User: The next-to-last residue of this target is a tryptophan, a broad aromatic surface close to the very end of the chain. The target is the ribosomal silencing factor RsfS from Gammaproteobacteria, and the binder is a small helical protein that sets one of its isoleucines against that tryptophan. These are the starting sequences.
Target: MLREELKDFLADKADDMKAENIQIINVEGKSNVTDFMIVCTGTSKRHVASIAEHASEEVKKMGMDPLAMDGEEQGEWVILDMGTSMLHVMQEEQRELYQLEKLWG
Starting binder: QIRRARRRFRLLIELPALRERAREKLEELFDYFFRILERREEAEEGEDEEAERRFRVAFVRFIGALQASADDDIPLYRKFVKEFIKEFEEDLQ

This is the structural model for those sequences.
Amino acid sequence: MLREELKDFLADKADDMKAENIQIINVEGKSNVTDFMIVCTGTSKRHVASIAEHASEEVKKMGMDPLAMDGEEQGEWVILDMGTSMLHVMQEEQRELYQLEKLWG
Amino acid sequence: QIRRARRRFRLLIELPALRERAREKLEELFDYFFRILERREEAEEGEDEEAERRFRVAFVRFIGALQASADDDIPLYRKFVKEFIKEFEEDLQ
Repeated sequence: MLREELKDFLADKADDMKAENIQIINVEGKSNVTDFMIVCTGTSKRHVASIAEHASEEVKKMGMDPLAMDGEEQGEWVILDMGTSMLHVMQEEQRELYQLEKLWG
Repeated sequence: QIRRARRRFRLLIELPALRERAREKLEELFDYFFRILERREEAEEGEDEEAERRFRVAFVRFIGALQASADDDIPLYRKFVKEFIKEFEEDLQ
């Protein structure tokens, strides 16, 4: 899957699970760790974890291997690292606290 | 490069605008992140896959914590944090 398609795929899978306020941020040339960040909001710890787990399962079905998934147990800010894209799933409180889209947006 | 980043971070956490709880959390994340960074810098490319995977997430966590520590009521501190982040990103290249 091309990197441009992967960022859209991750956003689509977050949408499948009713993630709110989904935003794709192009960070090429701004960040050393990835090319796209997909930021979205879940309404509870369980919902946040479920969004990330669904996205992870779906990329695996497409034959891709996630590099990491971090923060599932807390369900506050979960990161699914796919290399060229990172999915960030946060509760509203964490979304407002970290404001990743303002850092690189 | 790593030494310069450590020195600048120590100056940042000594600023009066930084709350004690935020300082403690930032120190924990800083120590963890820099341990990973040192492992990554010591390894040949691709030699330590665990360090590389951990670096990416640790970096984002650390940068997020720095952003969160910026006090909107003190614009000079917020500007300092943003400049620190930008310079740090440049040093990693």
What else holds the two together?

Model: Mostly helix 3 of the binder. The tryptophan is target W104, and binder I63 packs on it and on target L103. Binder V60 sits on target W77, I79 and M86, a nonpolar patch. Two arginines flank it: binder R56 forms a salt bridge with target D81, and binder R61 forms one with target D70. Helix 4 adds binder I85 on L103 and binder E89 at N32. All of this, structures and binding effects alike, is calculated; none of it is measured.

User: The first trial combines R56D, V57N and A68L, all in helix 3. R56 also hydrogen-bonds to the backbone of target V33 and G83, V57 packs on target D70, and binder A68 packs on target L97 and Y98. What happens?

Model: Predicted affinity decreases by a large margin, and the model can no longer place the binder reliably, so there are no new contacts to read. D56 would bring a negative charge towards D81, which probably hurts, but three substitutions made together can't be separated. The template stays as it was.

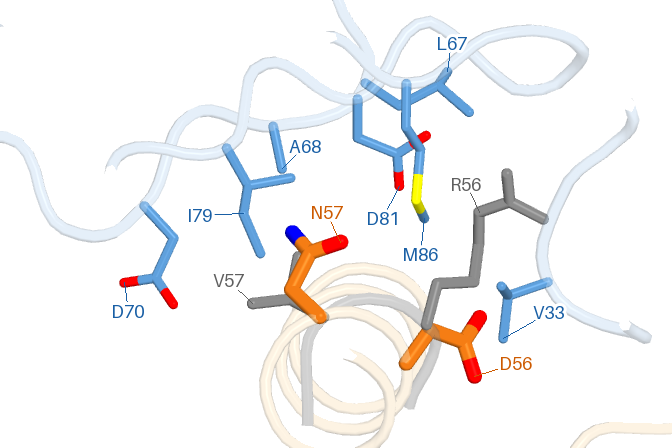
Binder substitutions R56D and V57N, old side chains in gray and new in orange, with target residues including V33, D70, D81 and M86 in blue. The close-ups each come from a single predicted structure, whose polar contacts are dashed; a bond that most other predictions lack is treated as absent in the text.

User: Now F55M, A68P and L92N. F55, early in helix 3, lies only close to target V33. Binder A68 packs on L97 and Y98, and L92, at the end of helix 4, makes slight contact with N32. Does the template change?

Model: No. Predicted affinity decreases, though less drastically than in the previous trial. M55 and N92 keep no lasting contact with the target, and P68 only comes near Q99. Proline is a poor fit inside a helix, so P68 is a reasonable suspect, but this trial alone can't convict it.

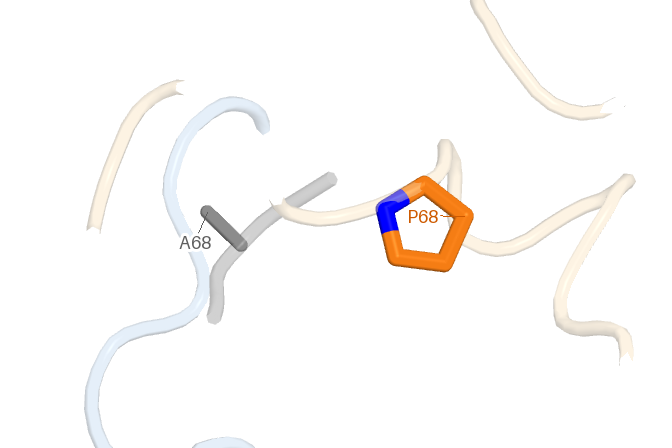
Binder substitution A68P, with the old binder laid onto the new pose; no target residue is close enough to be drawn.

User: Then take L92N by itself. The leucine has only that slight contact with target N32. What does asparagine do?

Model: Very little: predicted affinity is essentially unchanged. N92 touches N32 as lightly as L92 did, which suggests that this edge position contributes little. It also makes L92N an unlikely main cause of the previous trial's loss. The template is kept without it.

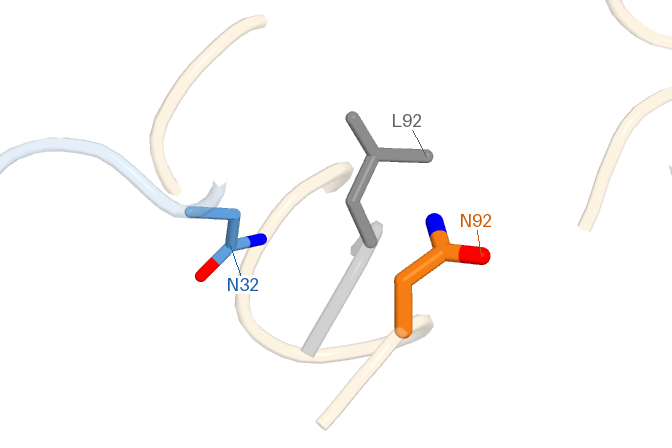
Binder substitution L92N beside target N32.

User: Next come F59L, R61Q and A68D. F59 packs on target V33. R61 has its salt bridge with D70, hydrogen bonds to the backbone of D70 and W77, and packing on W77 and I79. Binder A68 still covers L97 and Y98. How do they fare together?

Model: Badly. There is a large decrease in predicted affinity and no trustworthy placement of the binder. Glutamine has no charge with which to keep the salt bridge to D70, and D68 puts a charge where a small nonpolar residue sat. Either could contribute, and the trial doesn't say which matters. The template stands.

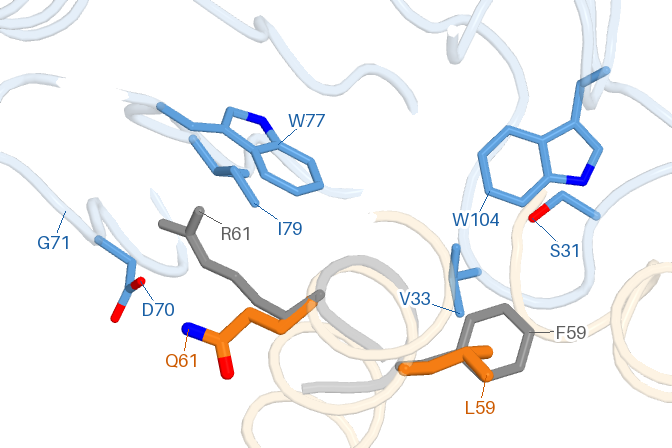
Binder substitutions F59L and R61Q, laid onto the earlier design's pose, with target residues including V33, D70, W77 and I79.

User: R56E changes the first arginine alone. R56 has the salt bridge with target D81, hydrogen bonds to the backbone of V33 and G83, and packing on G83 and M86. Can glutamate stand in?

Model: Not according to the prediction. Affinity is expected to decrease greatly, and the modelled complex loses any dependable arrangement. The likely reason is charge: glutamate is negative, like D81, so an attraction becomes a repulsion. Because this is a single substitution, the loss belongs to position 56. R56 remains in the template.

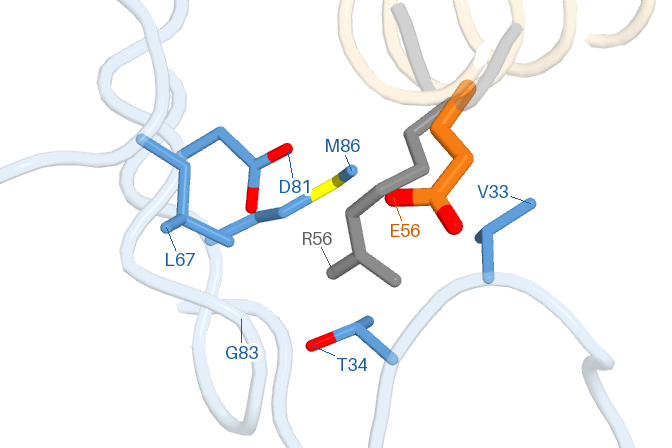
Binder substitution R56E, with target residues including V33, L67, D81 and M86.

User: V60R goes to the middle of helix 3, where V60 packs on target W77, I79 and M86. What would a long, charged side chain do there?

Model: It brings another large decrease in predicted affinity, again with no pose the model can support. Valine is small and nonpolar, as suits a patch made of W77, I79 and M86. Arginine is bulky and charged, and probably can't be buried there without cost. V60 is retained.

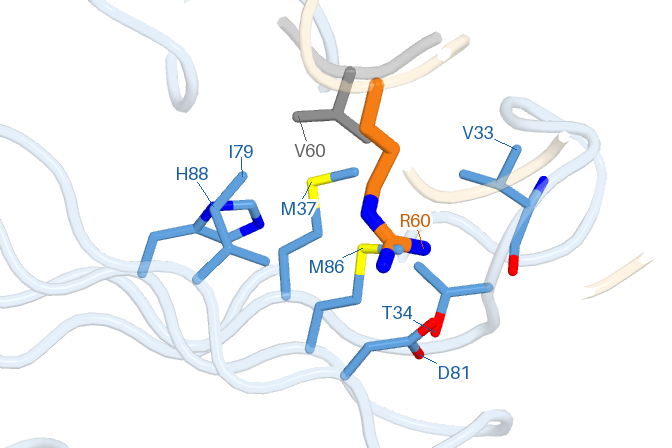
Binder substitution V60R, laid onto the earlier design's pose, with target residues including M37, I79, D81 and M86.

User: F55D returns to the start of helix 3, where F55 comes near target V33 without packing firmly. Does such a light contact matter?

Model: Apparently it does: predicted affinity decreases, plainly but not drastically. D55 has no stable contact with the target, and binder E89 trades its side-chain hydrogen bond with N32 for one with S31. Swapping an aromatic side chain for a charged one near V33 probably costs some nonpolar contact, though so slight a touch doesn't fully explain the drop. F55 stays.

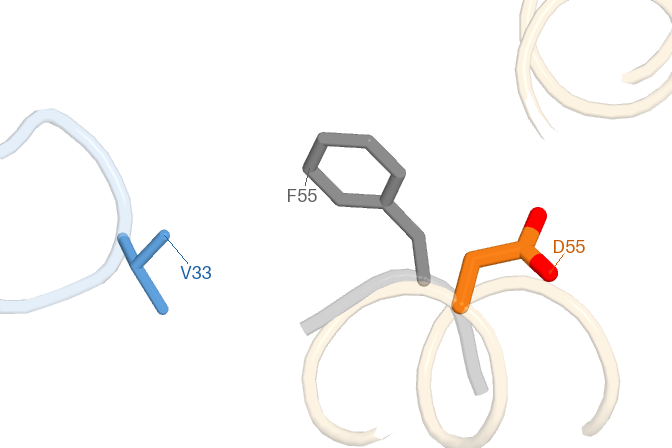
Binder substitution F55D beside target V33.

User: R53Q is near the start of the same helix. R53 packs on target L67. Is its charge needed?

Model: It seems not. Predicted affinity holds level. Q53 packs on L67 and on the target's A68, while E89 loses a hydrogen bond to N32. R53 has no salt bridge to lose, so an uncharged polar residue can plausibly do the same job. With no gain to carry forward, the template keeps R53.

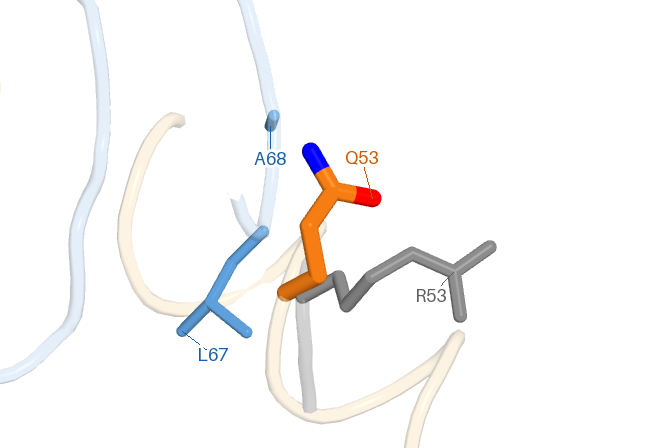
Binder substitution R53Q, with target residues L67 and A68.

User: Q67Y is towards the end of helix 3, where Q67 packs on target L103. What does an aromatic ring change?

Model: Predicted affinity increases, and the template now carries Y67. The tyrosine packs on both K102 and L103, probably because its larger ring covers more surface. Elsewhere, binder R56 gains packing on L67, V60 reaches W104, and K82 hydrogen-bonds to the backbone of K102. R61 gives up its packing on W77 and E89 a hydrogen bond to N32, so the gain is not without losses.

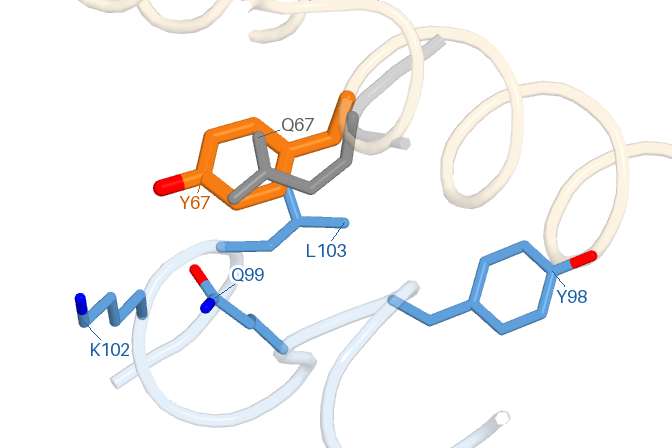
Binder substitution Q67Y, with target residues Y98, Q99, K102 and L103.

User: Working from the Y67 template, V57Y enlarges a residue that packs on target D70. Does the same kind of ring help here?

Model: No, predicted affinity decreases, even though Y57 makes more contacts than V57 did. It hydrogen-bonds to the backbone of target A68 and M69 and packs on A68, D70, I79 and D81. Meanwhile its neighbor R56 loses its backbone hydrogen bonds to V33 and G83 and its packing on L67. The bulky ring probably gains its contacts at R56's expense. V57 is kept.

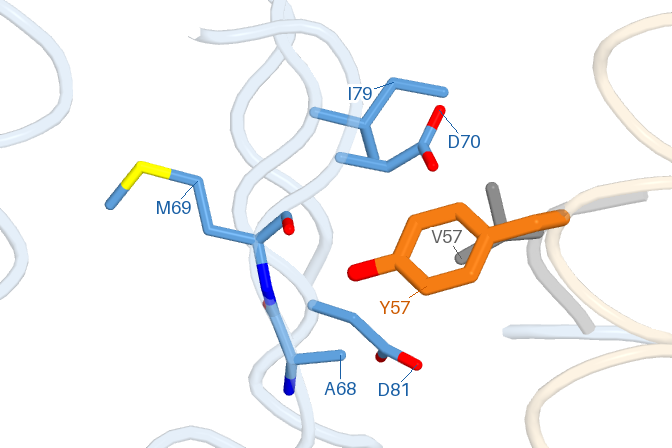
Binder substitution V57Y, with target residues A68, M69, D70, I79 and D81.

User: V57M, G64Q and I85A come as a set. V57 packs on D70, G64 lies close to W77, Y98 and L103, and I85 in helix 4 packs on L103. What is the result?

Model: A steep decrease in predicted affinity, with the binder's position left unresolved. Q64 adds bulk where glycine has no side chain, and A85 offers less nonpolar surface to L103. Both are plausible costs, but nothing here isolates either one, or M57. The Y67 template continues unaltered.

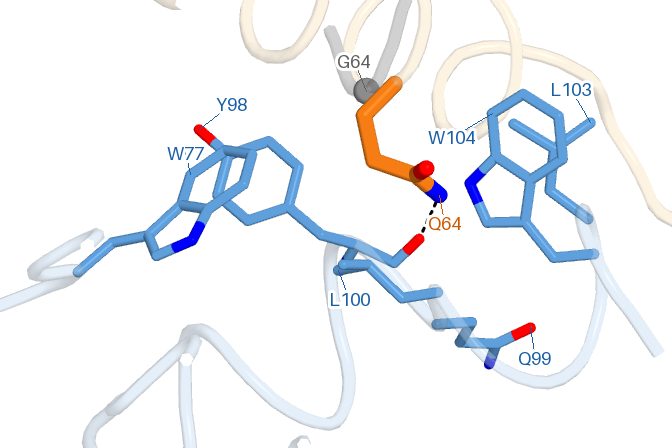
Binder substitution G64Q, with target residues including W77, Y98, L103 and W104.

User: R61Y tests the second arginine alone. In this template R61 has the salt bridge with target D70, hydrogen bonds to the backbone of D70 and W77, and packing on I79. Can tyrosine replace all that?

Model: Nearly: predicted affinity barely moves. Y61 gives up the salt bridge but keeps the hydrogen bonds to the backbone of D70 and W77, and it packs on D70, W77 and I79. Some contacts elsewhere are lost, including I63 on L103, and others appear. Tyrosine is both polar and aromatic, which may be how it compensates for the lost charge. R61 stays in the template.

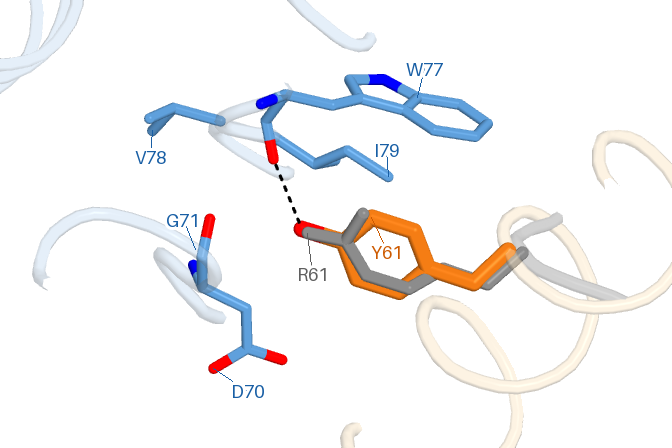
Binder substitution R61Y, with target residues including D70, W77 and I79.

User: G64Y, Y67F and A68I are next. G64 is near W77, Y98 and L103, Y67 packs on K102 and L103, and the binder's A68 packs on L97 and Y98. How does this trio do?

Model: Predicted affinity decreases sharply. Y64 finds plenty to touch, packing on M37, W77, H88 and W104, but F67 and I68 have no lasting contact with the target. V60 loses W77 and W104, and K82 loses its hydrogen bond. A large side chain in place of glycine may have pushed the others away, but that remains a guess with three substitutions at once. None is adopted.

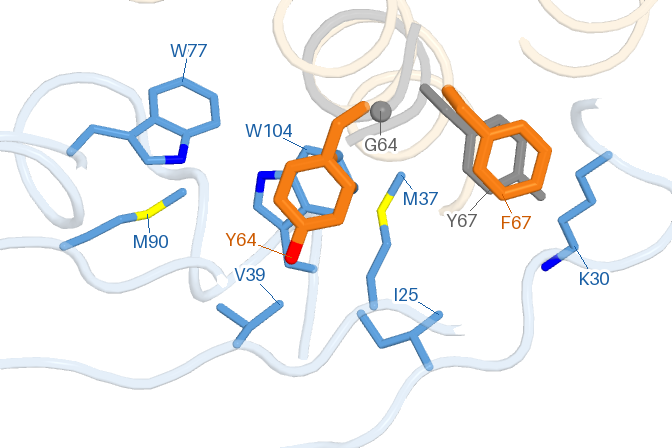
Binder substitutions G64Y and Y67F, with the old binder laid onto the new pose and target residues including M37, W77 and W104.

User: R61I puts a purely nonpolar residue where R61 bonds to D70 and to the backbone of D70 and W77. Is packing enough?

Model: The prediction says no, and affinity decreases. I61 packs on W77 and I79, but the salt bridge and both backbone hydrogen bonds are gone. Set beside R61Y, which kept those hydrogen bonds and held level, this suggests that position 61 needs a polar group as well as bulk. R61 is retained.

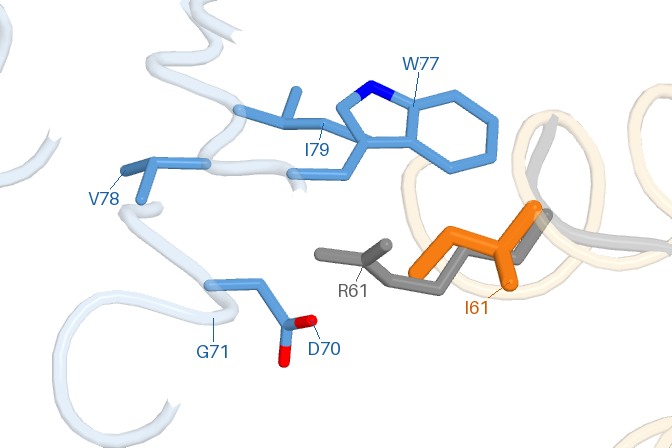
Binder substitution R61I, with target residues including D70, W77 and I79.

User: S69A, F88H and E89M come together. S69 and F88 have no lasting contact with the target. E89 packs on S31 and N32, with hydrogen bonds between its backbone and N32 and between its side chain and the backbone of N32. What follows?

Model: Predicted affinity increases, and all three enter the template. A69 and H88 still don't touch the target. M89 leaves the polar loop contacts behind and packs on K30 and W104, where a nonpolar side chain suits the tryptophan. That makes M89 the likeliest contributor, though the trial doesn't isolate it. R61 also regains W77, and R78 hydrogen-bonds to Q99.

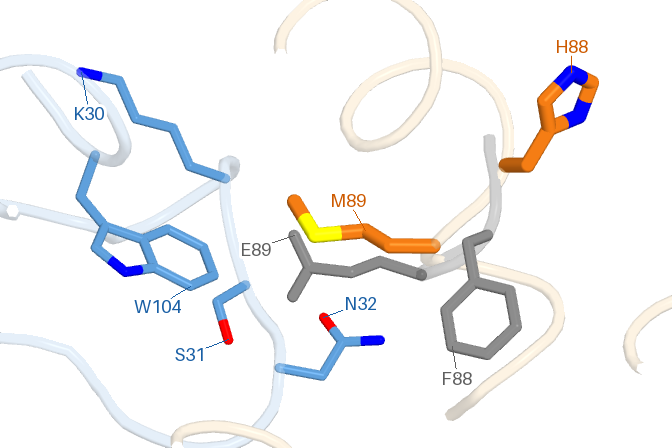
Binder substitutions F88H and E89M, with target residues K30, S31, N32 and W104.

User: From that template, try F59K, I63V and A68D. F59 packs on V33, I63 on L103 and W104, and the binder's A68 on L97 and Y98. What becomes of them?

Model: The computed affinity decreases heavily, and the model finds no arrangement it can trust. Two nonpolar contacts receive charged residues, and V63 is smaller than the isoleucine facing W104. Charge in nonpolar surroundings is the likelier problem, but the shares can't be divided. The template is unchanged.

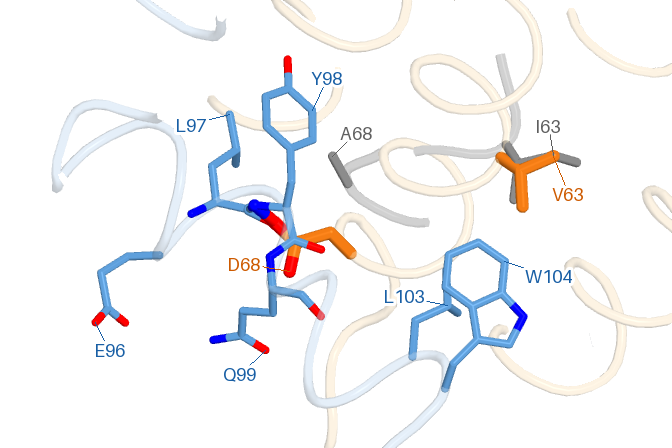
Binder substitutions I63V and A68D, with target residues including L97, Y98, L103 and W104.

User: R61G, Y67F and K82Q affect three contact residues. R61 holds D70, W77 and I79, Y67 packs on K102 and L103, and K82 in helix 4 packs on L103 and hydrogen-bonds to the backbone of K102. Does the interface tolerate this?

Model: It doesn't appear to. Predicted affinity decreases by a wide margin, and no credible pose remains. Glycine has no side chain with which to replace any of R61's contacts, a probable cost, but F67 and Q82 can't be cleared or blamed. All three original residues stay.

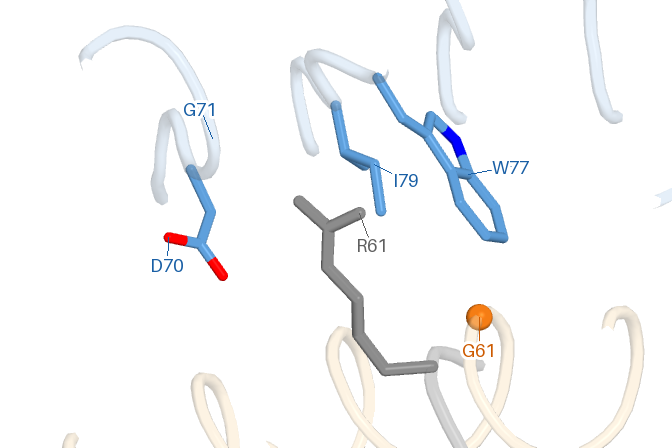
Binder substitution R61G, with target residues D70, G71, W77 and I79.

User: K82D changes that lysine alone, with its packing on L103 and its hydrogen bond to the backbone of K102. What does aspartate do?

Model: It causes a large decrease in predicted affinity. D82 has no stable contact with the target, and the whole binder settles in a different pose. V60 loses W77, Y67 loses K102, and R78 loses Q99. Aspartate is shorter and opposite in charge, so it probably can't do the lysine's work, though the contacts don't explain why the entire pose moves. K82 stays.

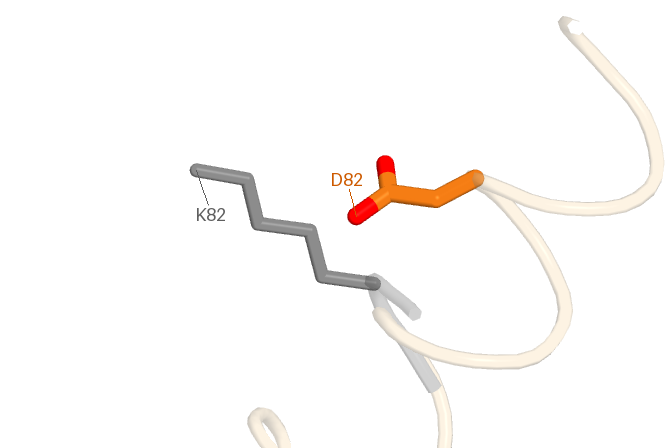
Binder substitution K82D, with the old binder laid onto the new pose; no target residue is close enough to be drawn.

User: Which design is best overall, then?

Model: The one carrying Q67Y, S69A, F88H and E89M. Its predicted affinity is far higher than the starting binder's, and its modelled interface is well defined. Whether it binds in reality is unknown.
Best design: QIRRARRRFRLLIELPALRERAREKLEELFDYFFRILERREEAEEGEDEEAERRFRVAFVRFIGALYAAADDDIPLYRKFVKEFIKEHMEDLQ

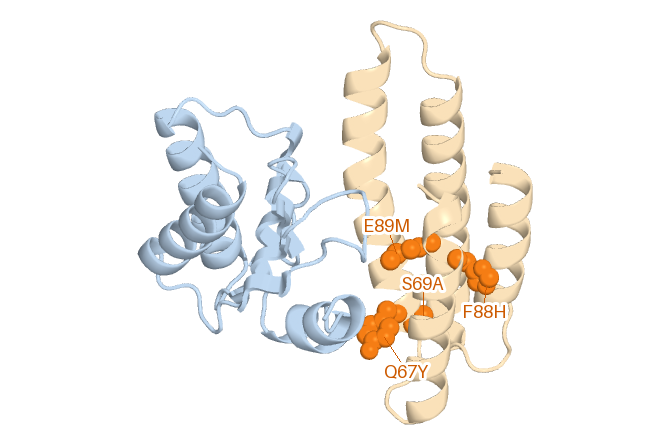
The whole complex, target in pale blue and binder in pale orange, with the side chains that differ from the start shown as orange spheres.

User: What does this target want from a binder?

Model: The predictions favor a helix that lays small nonpolar residues along the target's W77, I79 and M86, with polar anchors on either side. At position 60, valine suits that patch and arginine does not. Position 56 wants arginine facing D81; glutamate alone is ruinous, and aspartate fails in company. Position 61 favors a side chain that both packs and hydrogen-bonds: arginine and tyrosine score alike, and isoleucine falls short.

Towards L103 and W104, tyrosine at 67 beats glutamine, while phenylalanine has appeared only in losing groups, so its own effect is unknown. Lysine at 82 looks essential compared with aspartate. Methionine at 89 is promising, but it arrived with two other changes.

Avoid crowding position 57, where tyrosine disturbs R56. Keep G64 and the binder's A68 small as a cautious default: every replacement tried there lost, but always alongside other substitutions. The same caution covers F59, I63 and I85, which are best left nonpolar. At F55, avoid aspartate. Positions 53 and 92 look more forgiving, since R53Q and L92N each leave predicted affinity about level.

The broader lesson is that more contacts don't guarantee a better prediction. Y57 gained several and still lost, so a new side chain should be judged by what it does to its neighbors as well as by what it touches.